Fitting a minibinder to a DUF4180 domain

How can a small, highly charged protein cover a patch of nonpolar side chains while also suiting the acidic and basic groups around it? That is the problem posed by this largely helical site on a DUF4180 domain-containing protein from the Terrabacteria group. The binder has 65 residues and meets it with two helices joined by a loop. Structures and outcomes alike are computed, not measured in an assay.

Target sequence: MSDTLTTIQSVQFLVLTPDGEKLKNERDFLDLIGEAMSQGVEWIIVPVERLEDDFFQLKTGLAGHVIQKFVTYRLRLVVLGDISRHVAESRALKAFVYETNHGIQVWFLTALQELDGRLKLMYQRGLLS

Starting binder: DEEEEEELEELLEVQEFFRRMQRLLESVEGDPDDEEFIEFLESLLNALEPLIEEIRERRRRRRRQ

This is the structural model for those sequences.
């Protein structure tokens, strides 16, 4: 199955399928960023199934480099799925996820209902066009 | 105007995220078990800094006109 363009609360997302190849390195994410830019979308949803465990191990540097690229290219990342086993293993990841979820650059969400609610809040605050 | 209000809100949100990461960094600085987390946070703050400055500069140009 291929990745899709989906509209939620009038915002267009590039949504990766959970059964695709894993995004293993920074180059895979750069390719994804290029696809989003070519489609004119600013939001990407990555299911947890598309990520290897080393993404959630902050010491590898992978997540940090990926987030830097998303910020640089002014794209927003949503990691969608259950990350509880990673958070249980890492106090640092738990703290990071808590703080990023209070911003608008990177969100770690378990369900689309959370995304829907966050987008409504952003719209009310004038952060969505 | 609406564009100016949107830029101000974007600036405030990115600054708040920056401050959150900065506070997190301060809470773990000096802990040898967190050296790699410290490096992660510093790298992220370095990425946010030019975004904040770009927004500020756009606002300065708009206000001069």
């Amino acid at each position: 199955m291929s990745d899709t363009l989906t509209t939620i609360q009038s915002v267009q997302f590039l949504v990766l399928t959970p059964d695709g190849e894993k995004l293993k390195n920074e180059r895979d994410f750069l390719d994804l960023i290029g696809e989003a830019m070519s489609q004119g979308v600013e939001w990407i949803i990555v299911p947890v199934e598309r990520l290897e465990d080393d993404f959630f191990q902050l010491k590898t540097g992978l997540a940090g480099h990926v987030i830097q690229k998303f910020v640089t290219y002014r794209l927003r990342l949503v990691v969608l799925g259950d990350i509880s086993r990673h958070v249980a293993e890492s106090r640092a990841l738990k703290a990071f996820v808590y703080e990023t979820n209070h911003g608008i650059q990177v969100w770690f969400l378990t369900a689309l209902q959370e995304l829907d609610g966050r987008l409504k809040l952003m719209y009310q605050r004038g952060l969505l066009s | 105007d609406e564009e100016e209000e949107e830029e101000l809100e974007e600036l405030l949100e990115v600054q708040e995220f920056f401050r959150r990461m900065q506070r997190l960094l301060e809470s773990v600085e000096g802990d040898p078990d967190d050296e790699e987390f410290i490096e992660f946070l510093e790298s992220l703050l370095n990425a946010l800094e030019p975004l904040i400055e770009e927004i500020r500069e756009r606002r300065r140009r708009r206000r001069r006109q």

Each trial mutates the template, meaning the best design so far, and is compared with it.

Trial 1. How does a variant with E13→N in helix 1 and D33→E in the loop fare against the starting template?

Result: It fares far better in the prediction and becomes the template. Binder position 13 gives up a salt bridge to target R125 and contact with L127 to lie against I104, while the longer loop side chain reaches target R91 and forms a salt bridge. Binder F17, R23 and L24 also gain contacts with target V71, E99 and F96, respectively. Neither mutation can be credited alone.

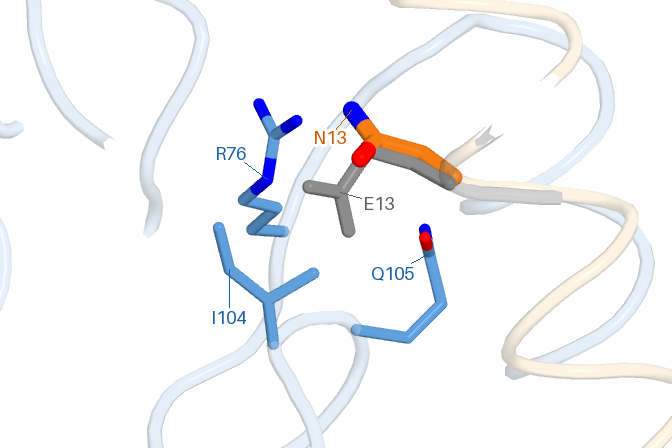
E13→N near target R76, I104 and Q105, with the old binder laid onto the new pose, the old side chain gray, the new one orange and target residues blue. In every panel, a dashed line is a polar contact in that particular model; the text goes by what most predictions agree on, which may be fewer bonds.

Trial 2. How do A47→G and L51→I, both in helix 2, stack up against the template?

Result: The pair comes out ahead on predicted binding, and both are kept. Without its methyl group, binder position 47 only grazes target Q68, while I51 holds the leucine's contacts with target V71 and T72. Binder F37 gains target A95, but these small shifts do not clearly explain the improvement.

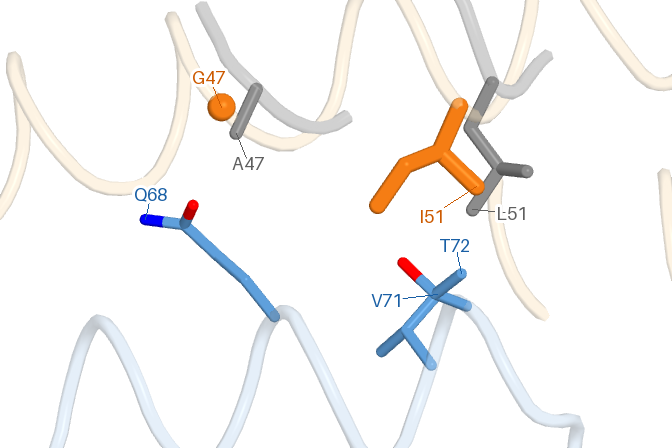
L51→I and A47→G beside target Q68, V71 and T72.

Trial 3. With F40→V and L44→T in helix 2, is the target bound less or more avidly?

Result: Far less avidly, as modelled. The ring of binder F40 rests against target L58, G64 and F96, whereas valine reaches only G64 and H65. Binder T44 settles against target Q68, which leucine only brushed. Lost nonpolar packing is a likely cause, though the two mutations are not separated.

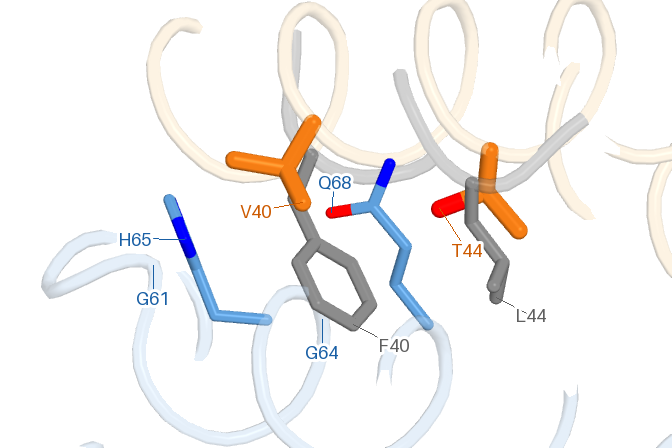
F40→V and L44→T near target G61, G64, H65 and Q68, with the old binder laid onto the new pose.

Trial 4. What happens to binding when E6→N and E7→V in helix 1 accompany F40→V?

Result: Predicted binding is greatly impaired. The pose shifts, and binder V40 meets target K59 and G61 in place of L58, G64 and F96. Binder V7 now leans on target R74, N6 hardly reaches it, and E10 loses it. This trial shares F40→V with the previous one, which suggests that valine is too small to replace the ring.

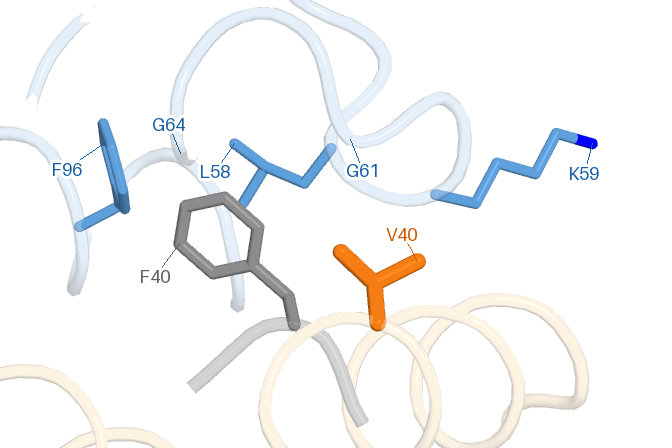
F40→V among target L58, K59, G61, G64 and F96.

Trial 5. What affinity change is expected from F37→I, near the start of helix 2?

Result: None to speak of is predicted, and the template stays. Binder F37 touches target L58, A92, A95 and F96, while isoleucine keeps only A92. Despite its broad contact, this ring appears dispensable.

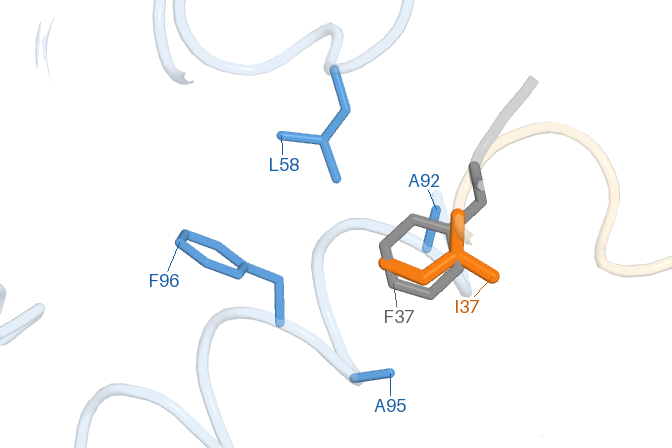
F37→I beside target L58, A92, A95 and F96.

Trial 6. How does the binder fare with R20→Q and L24→F in helix 1, plus F37→Y?

Result: It is predicted to fare far worse. Binder R20 forms a salt bridge with target E99, hydrogen bonds to the H102 backbone and touches G103. Glutamine loses these, though it still touches E99 and bonds to its backbone. Binder F24 adds contact with target E99, and Y37 retains only target A92. The lost charge pair is a plausible cause, but any of the three mutations could contribute.

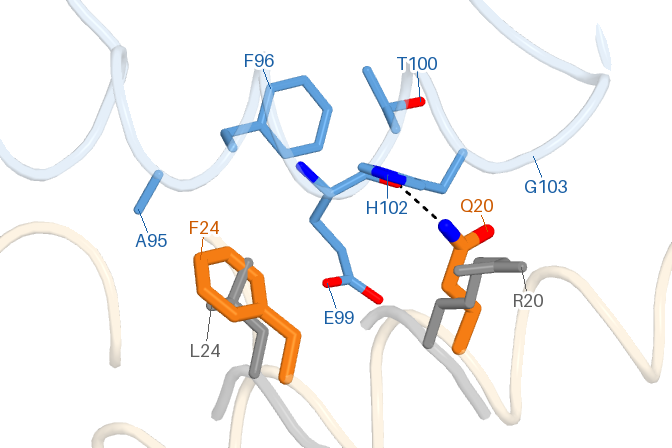
R20→Q and L24→F near target A95, F96, E99, T100, H102 and G103.

Trial 7. Where does a variant with E6→R in helix 1 and L48→Y in helix 2 stand against the template?

Result: Roughly level in predicted binding, so neither is kept. Tyrosine extends position 48 from target V71 to I67 and Q68. Binder R6 pairs with target E42 but sits near the like charge of target R74, and binder R20 loses its backbone hydrogen bond. Gains and losses may cancel.

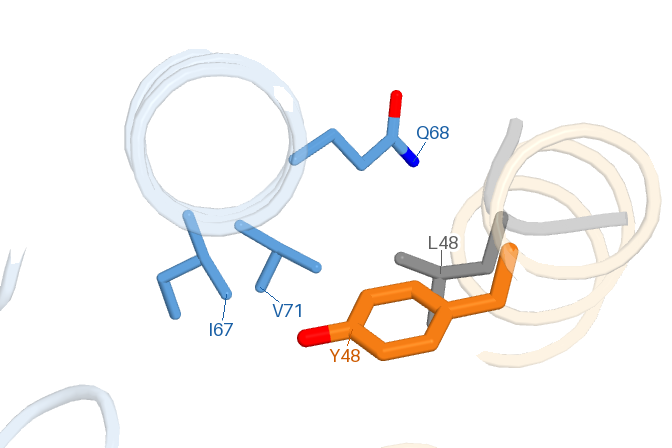
L48→Y beside target I67, Q68 and V71.

Trial 8. Does R20→F alone make binding less or more avid?

Result: Much less avid, by prediction. Phenylalanine still lies against target H102 and G103, but it can neither pair with E99 nor donate a hydrogen bond to the backbone. This single change suggests that arginine's polar interactions matter more than its bulk.

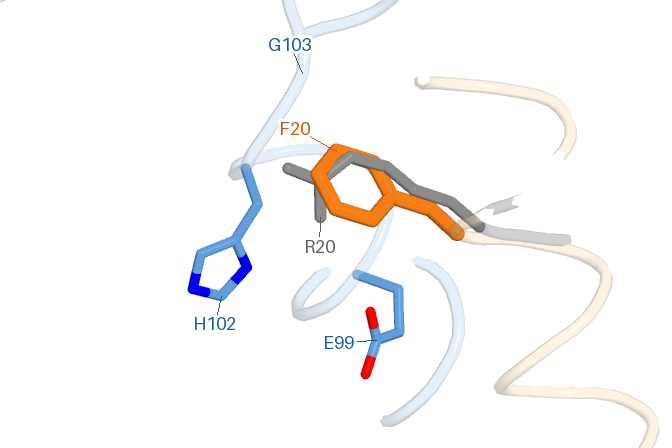
R20→F beside target E99, H102 and G103.

Trial 9. What do R20→E and F40→S, one in each helix, do to binding?

Result: They severely impair modelled binding, and the binder adopts a different pose. Its E20 ends up against target Q68, while S40 scarcely reaches target I104 and Q105. In the old pose, glutamate would probably repel target E99, and serine would leave L58 and F96 poorly covered.

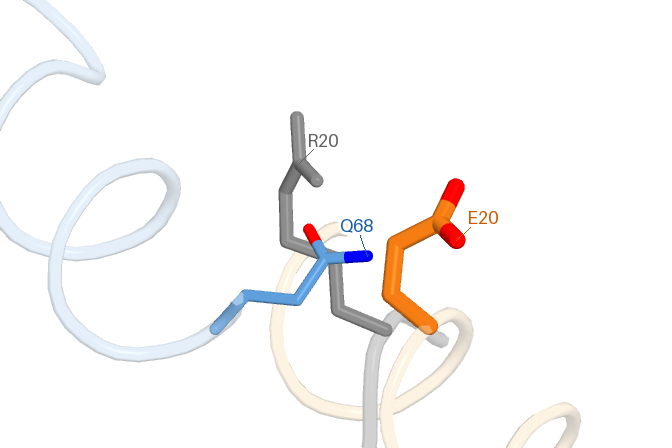
R20→E near target Q68, with the old binder laid onto the new pose.

Trial 10. What is the expected affinity change for E10→Q in helix 1?

Result: Essentially none is computed, and the template stays. Glutamine keeps the contact with target R74 and adds hydrogen bonds to it and to the backbone of V71 and T72. Such bonds may do little more than repay the cost of taking polar groups out of water.

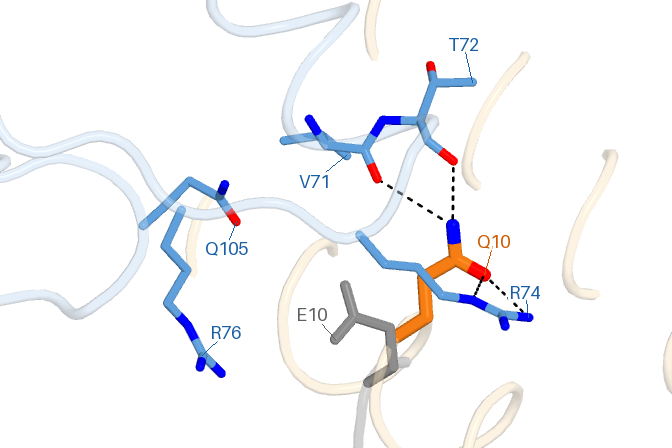
E10→Q among target V71, T72, R74, R76 and Q105.

Trial 11. How does E10→H, at the same position, fare?

Result: Far worse in the prediction. Binder E10 rests against target R74, but the histidine variant cannot be placed reliably on the target, so its contacts offer no explanation.

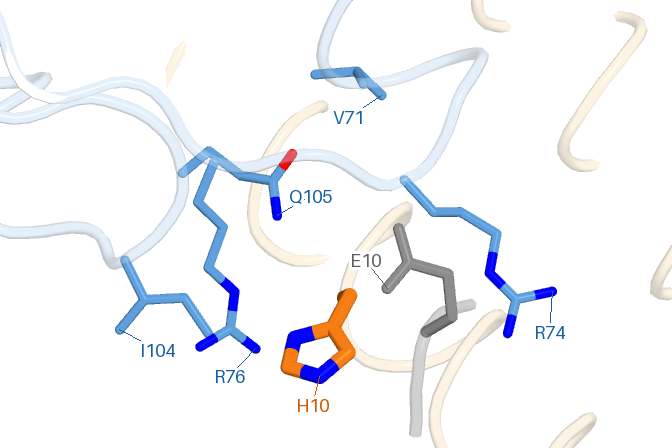
E10→H with target V71, R74, R76, I104 and Q105.

Trial 12. How does G47→N in helix 2 stack up against the template?

Result: About level on computed binding, so glycine stays. Asparagine makes fuller contact with target Q68, which glycine only skims, but that contact seems to be worth little.

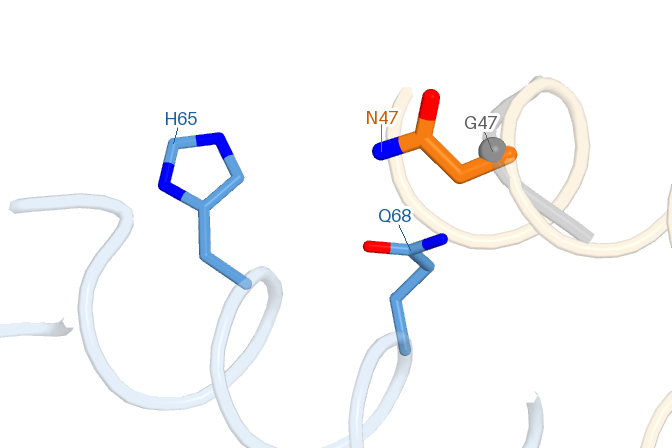
G47→N beside target H65 and Q68.

Trial 13. Does the helix 2 variant F37→L bind less or more avidly than the template?

Result: It is predicted to bind more avidly and becomes the template. Of the ring's contacts, leucine keeps only target A92. Binder M21 gains target T100 and binder E36 gains A92, while binder L24 loses target A95 and F96. Isoleucine also touched only A92 and brought no benefit, so leucine's shape or its greater preference for helices may be the difference.

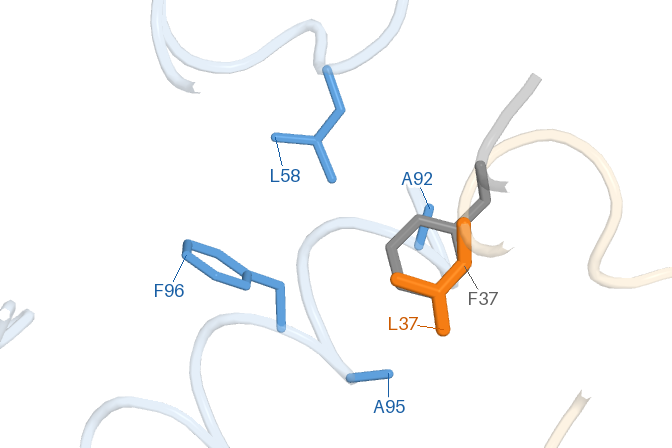
F37→L beside target L58, A92, A95 and F96.

Trial 14. What does L37→E do to binding?

Result: It sharply impairs predicted binding. Glutamate still touches target A92, but it brings a charge to a nonpolar patch, where shedding water is probably costly. Binder R20 and M21 also lose some packing against target E99.

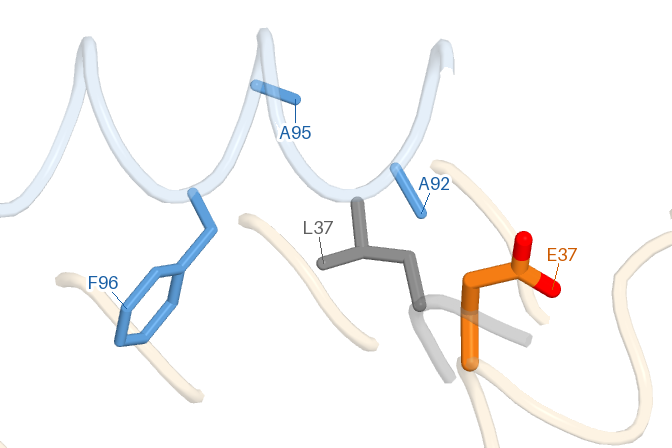
L37→E beside target A92, A95 and F96.

Trial 15. What affinity change is expected from E6→R on its own?

Result: No appreciable change is predicted, and it is not kept. Binder E6 has only glancing contact with target R74, and arginine puts a like charge nearby. The backbone of binder S43 gains a hydrogen bond to target Q68. Position 6 may be exposed enough for water to soften the repulsion.

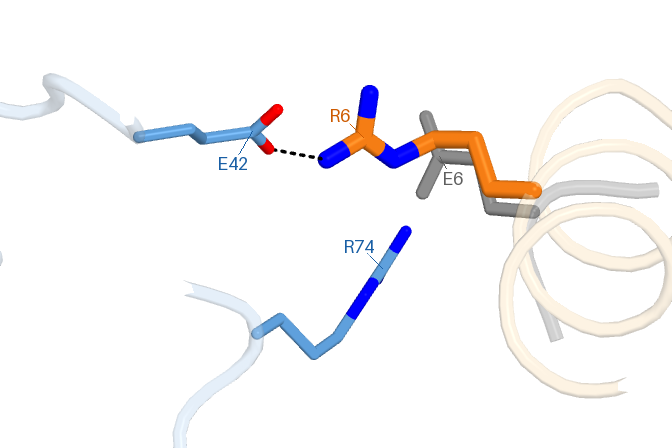
E6→R near target E42 and R74.

Trial 16. How does the binder fare with R20→H in helix 1 and E36→Y in helix 2?

Result: Far worse, as modelled. Histidine hydrogen bonds to target E99 and the H102 backbone, but loses the salt bridge and the G103 contact. Binder Y36 keeps target K59 and loses A92. A shorter, mostly neutral side chain probably cannot replace arginine, although the tyrosine may share the blame.

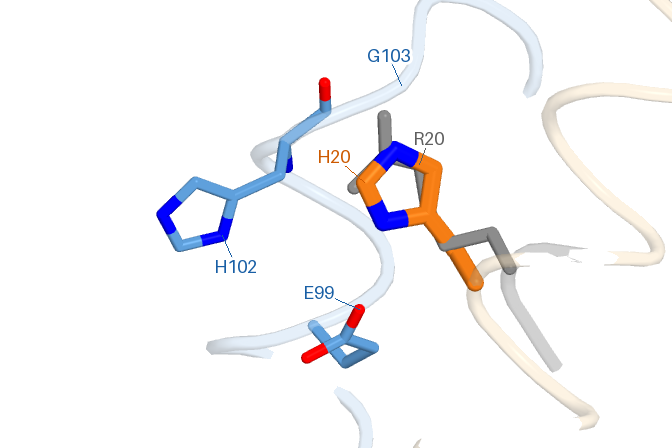
R20→H beside target E99, H102 and G103.

Trial 17. How do E10→H, N13→L and V14→T, all in helix 1, stack up against the template?

Result: The variant is ahead on predicted binding, and all three are kept. Binder H10 trades a salt bridge with target R74 for a hydrogen bond to the V71 backbone while still touching R74, which now pairs with binder E6. Binder L13 sits against target I104, which asparagine by now hardly reached, and T14 keeps valine's contact with target V71. Since E10→H alone did badly on an earlier template, its effect seems to depend on the surrounding sequence.

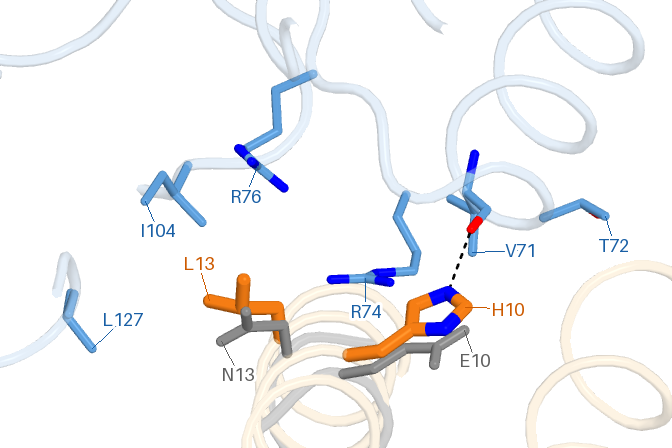
E10→H and N13→L among target V71, T72, R74, R76, I104 and L127.

Trial 18. With H10→E, R20→K and M21→I in helix 1, is binding less or more avid?

Result: Less avid in the prediction, so the template stays. Binder E10 regains its salt bridge to target R74 as E6 loses its own. Lysine keeps the positive charge but makes neither the salt bridge to target E99 nor the bond to the H102 backbone. Binder I21 touches only target F96, where methionine also reached E99 and T100. Reach and geometry may matter as well as charge, though no mutation is isolated here.

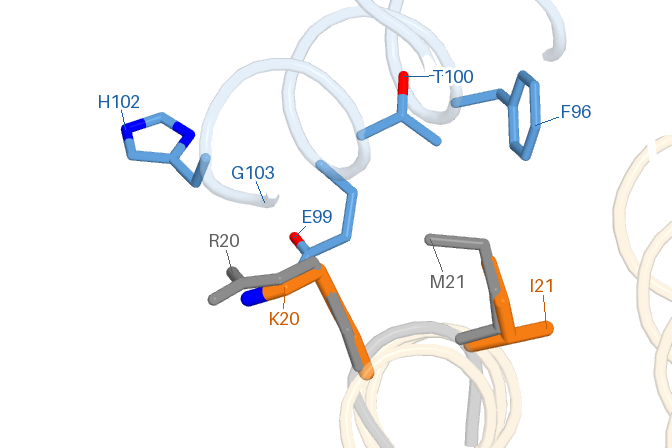
R20→K and M21→I near target F96, E99, T100, H102 and G103.

The best design overall comes from trial 17. It carries E10→H, E13→L, V14→T, D33→E, F37→L, A47→G and L51→I, has a confidently modelled interface, and is predicted to bind far better than the start.

Final binder: DEEEEEELEHLLLTQEFFRRMQRLLESVEGDPEDEELIEFLESLLNGLEPIIEEIRERRRRRRRQ

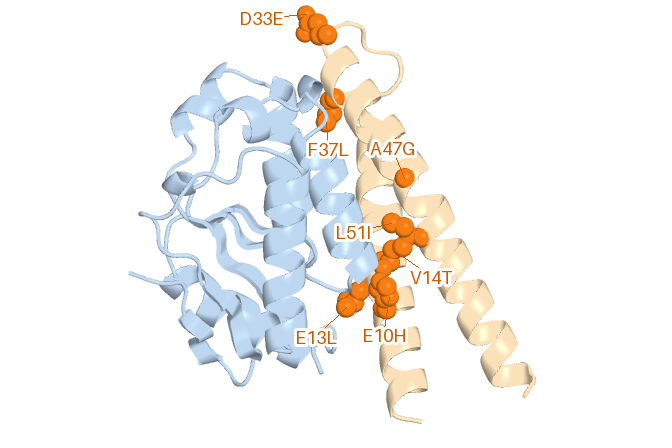
The whole final complex, with the target pale blue, the binder pale orange and side chains that differ from the start as orange spheres.

The predictions favor a nonpolar core with a well-placed charge beside it. They prefer arginine at binder position 20, engaging target E99 and the H102 backbone, phenylalanine at 40, covering target L58, G64 and F96, and leucine at 37, against target A92. Binder F17, M21, L44, L48 and I51 complete the nonpolar face, though none is tested alone. Binder H10, L13 and T14 are favored as a group near target V71, R74 and I104, while positions 6 and 47 tolerate the changes tried. The predictions argue against replacing R20, shrinking F40, putting an acid at 37 or introducing H10 by itself.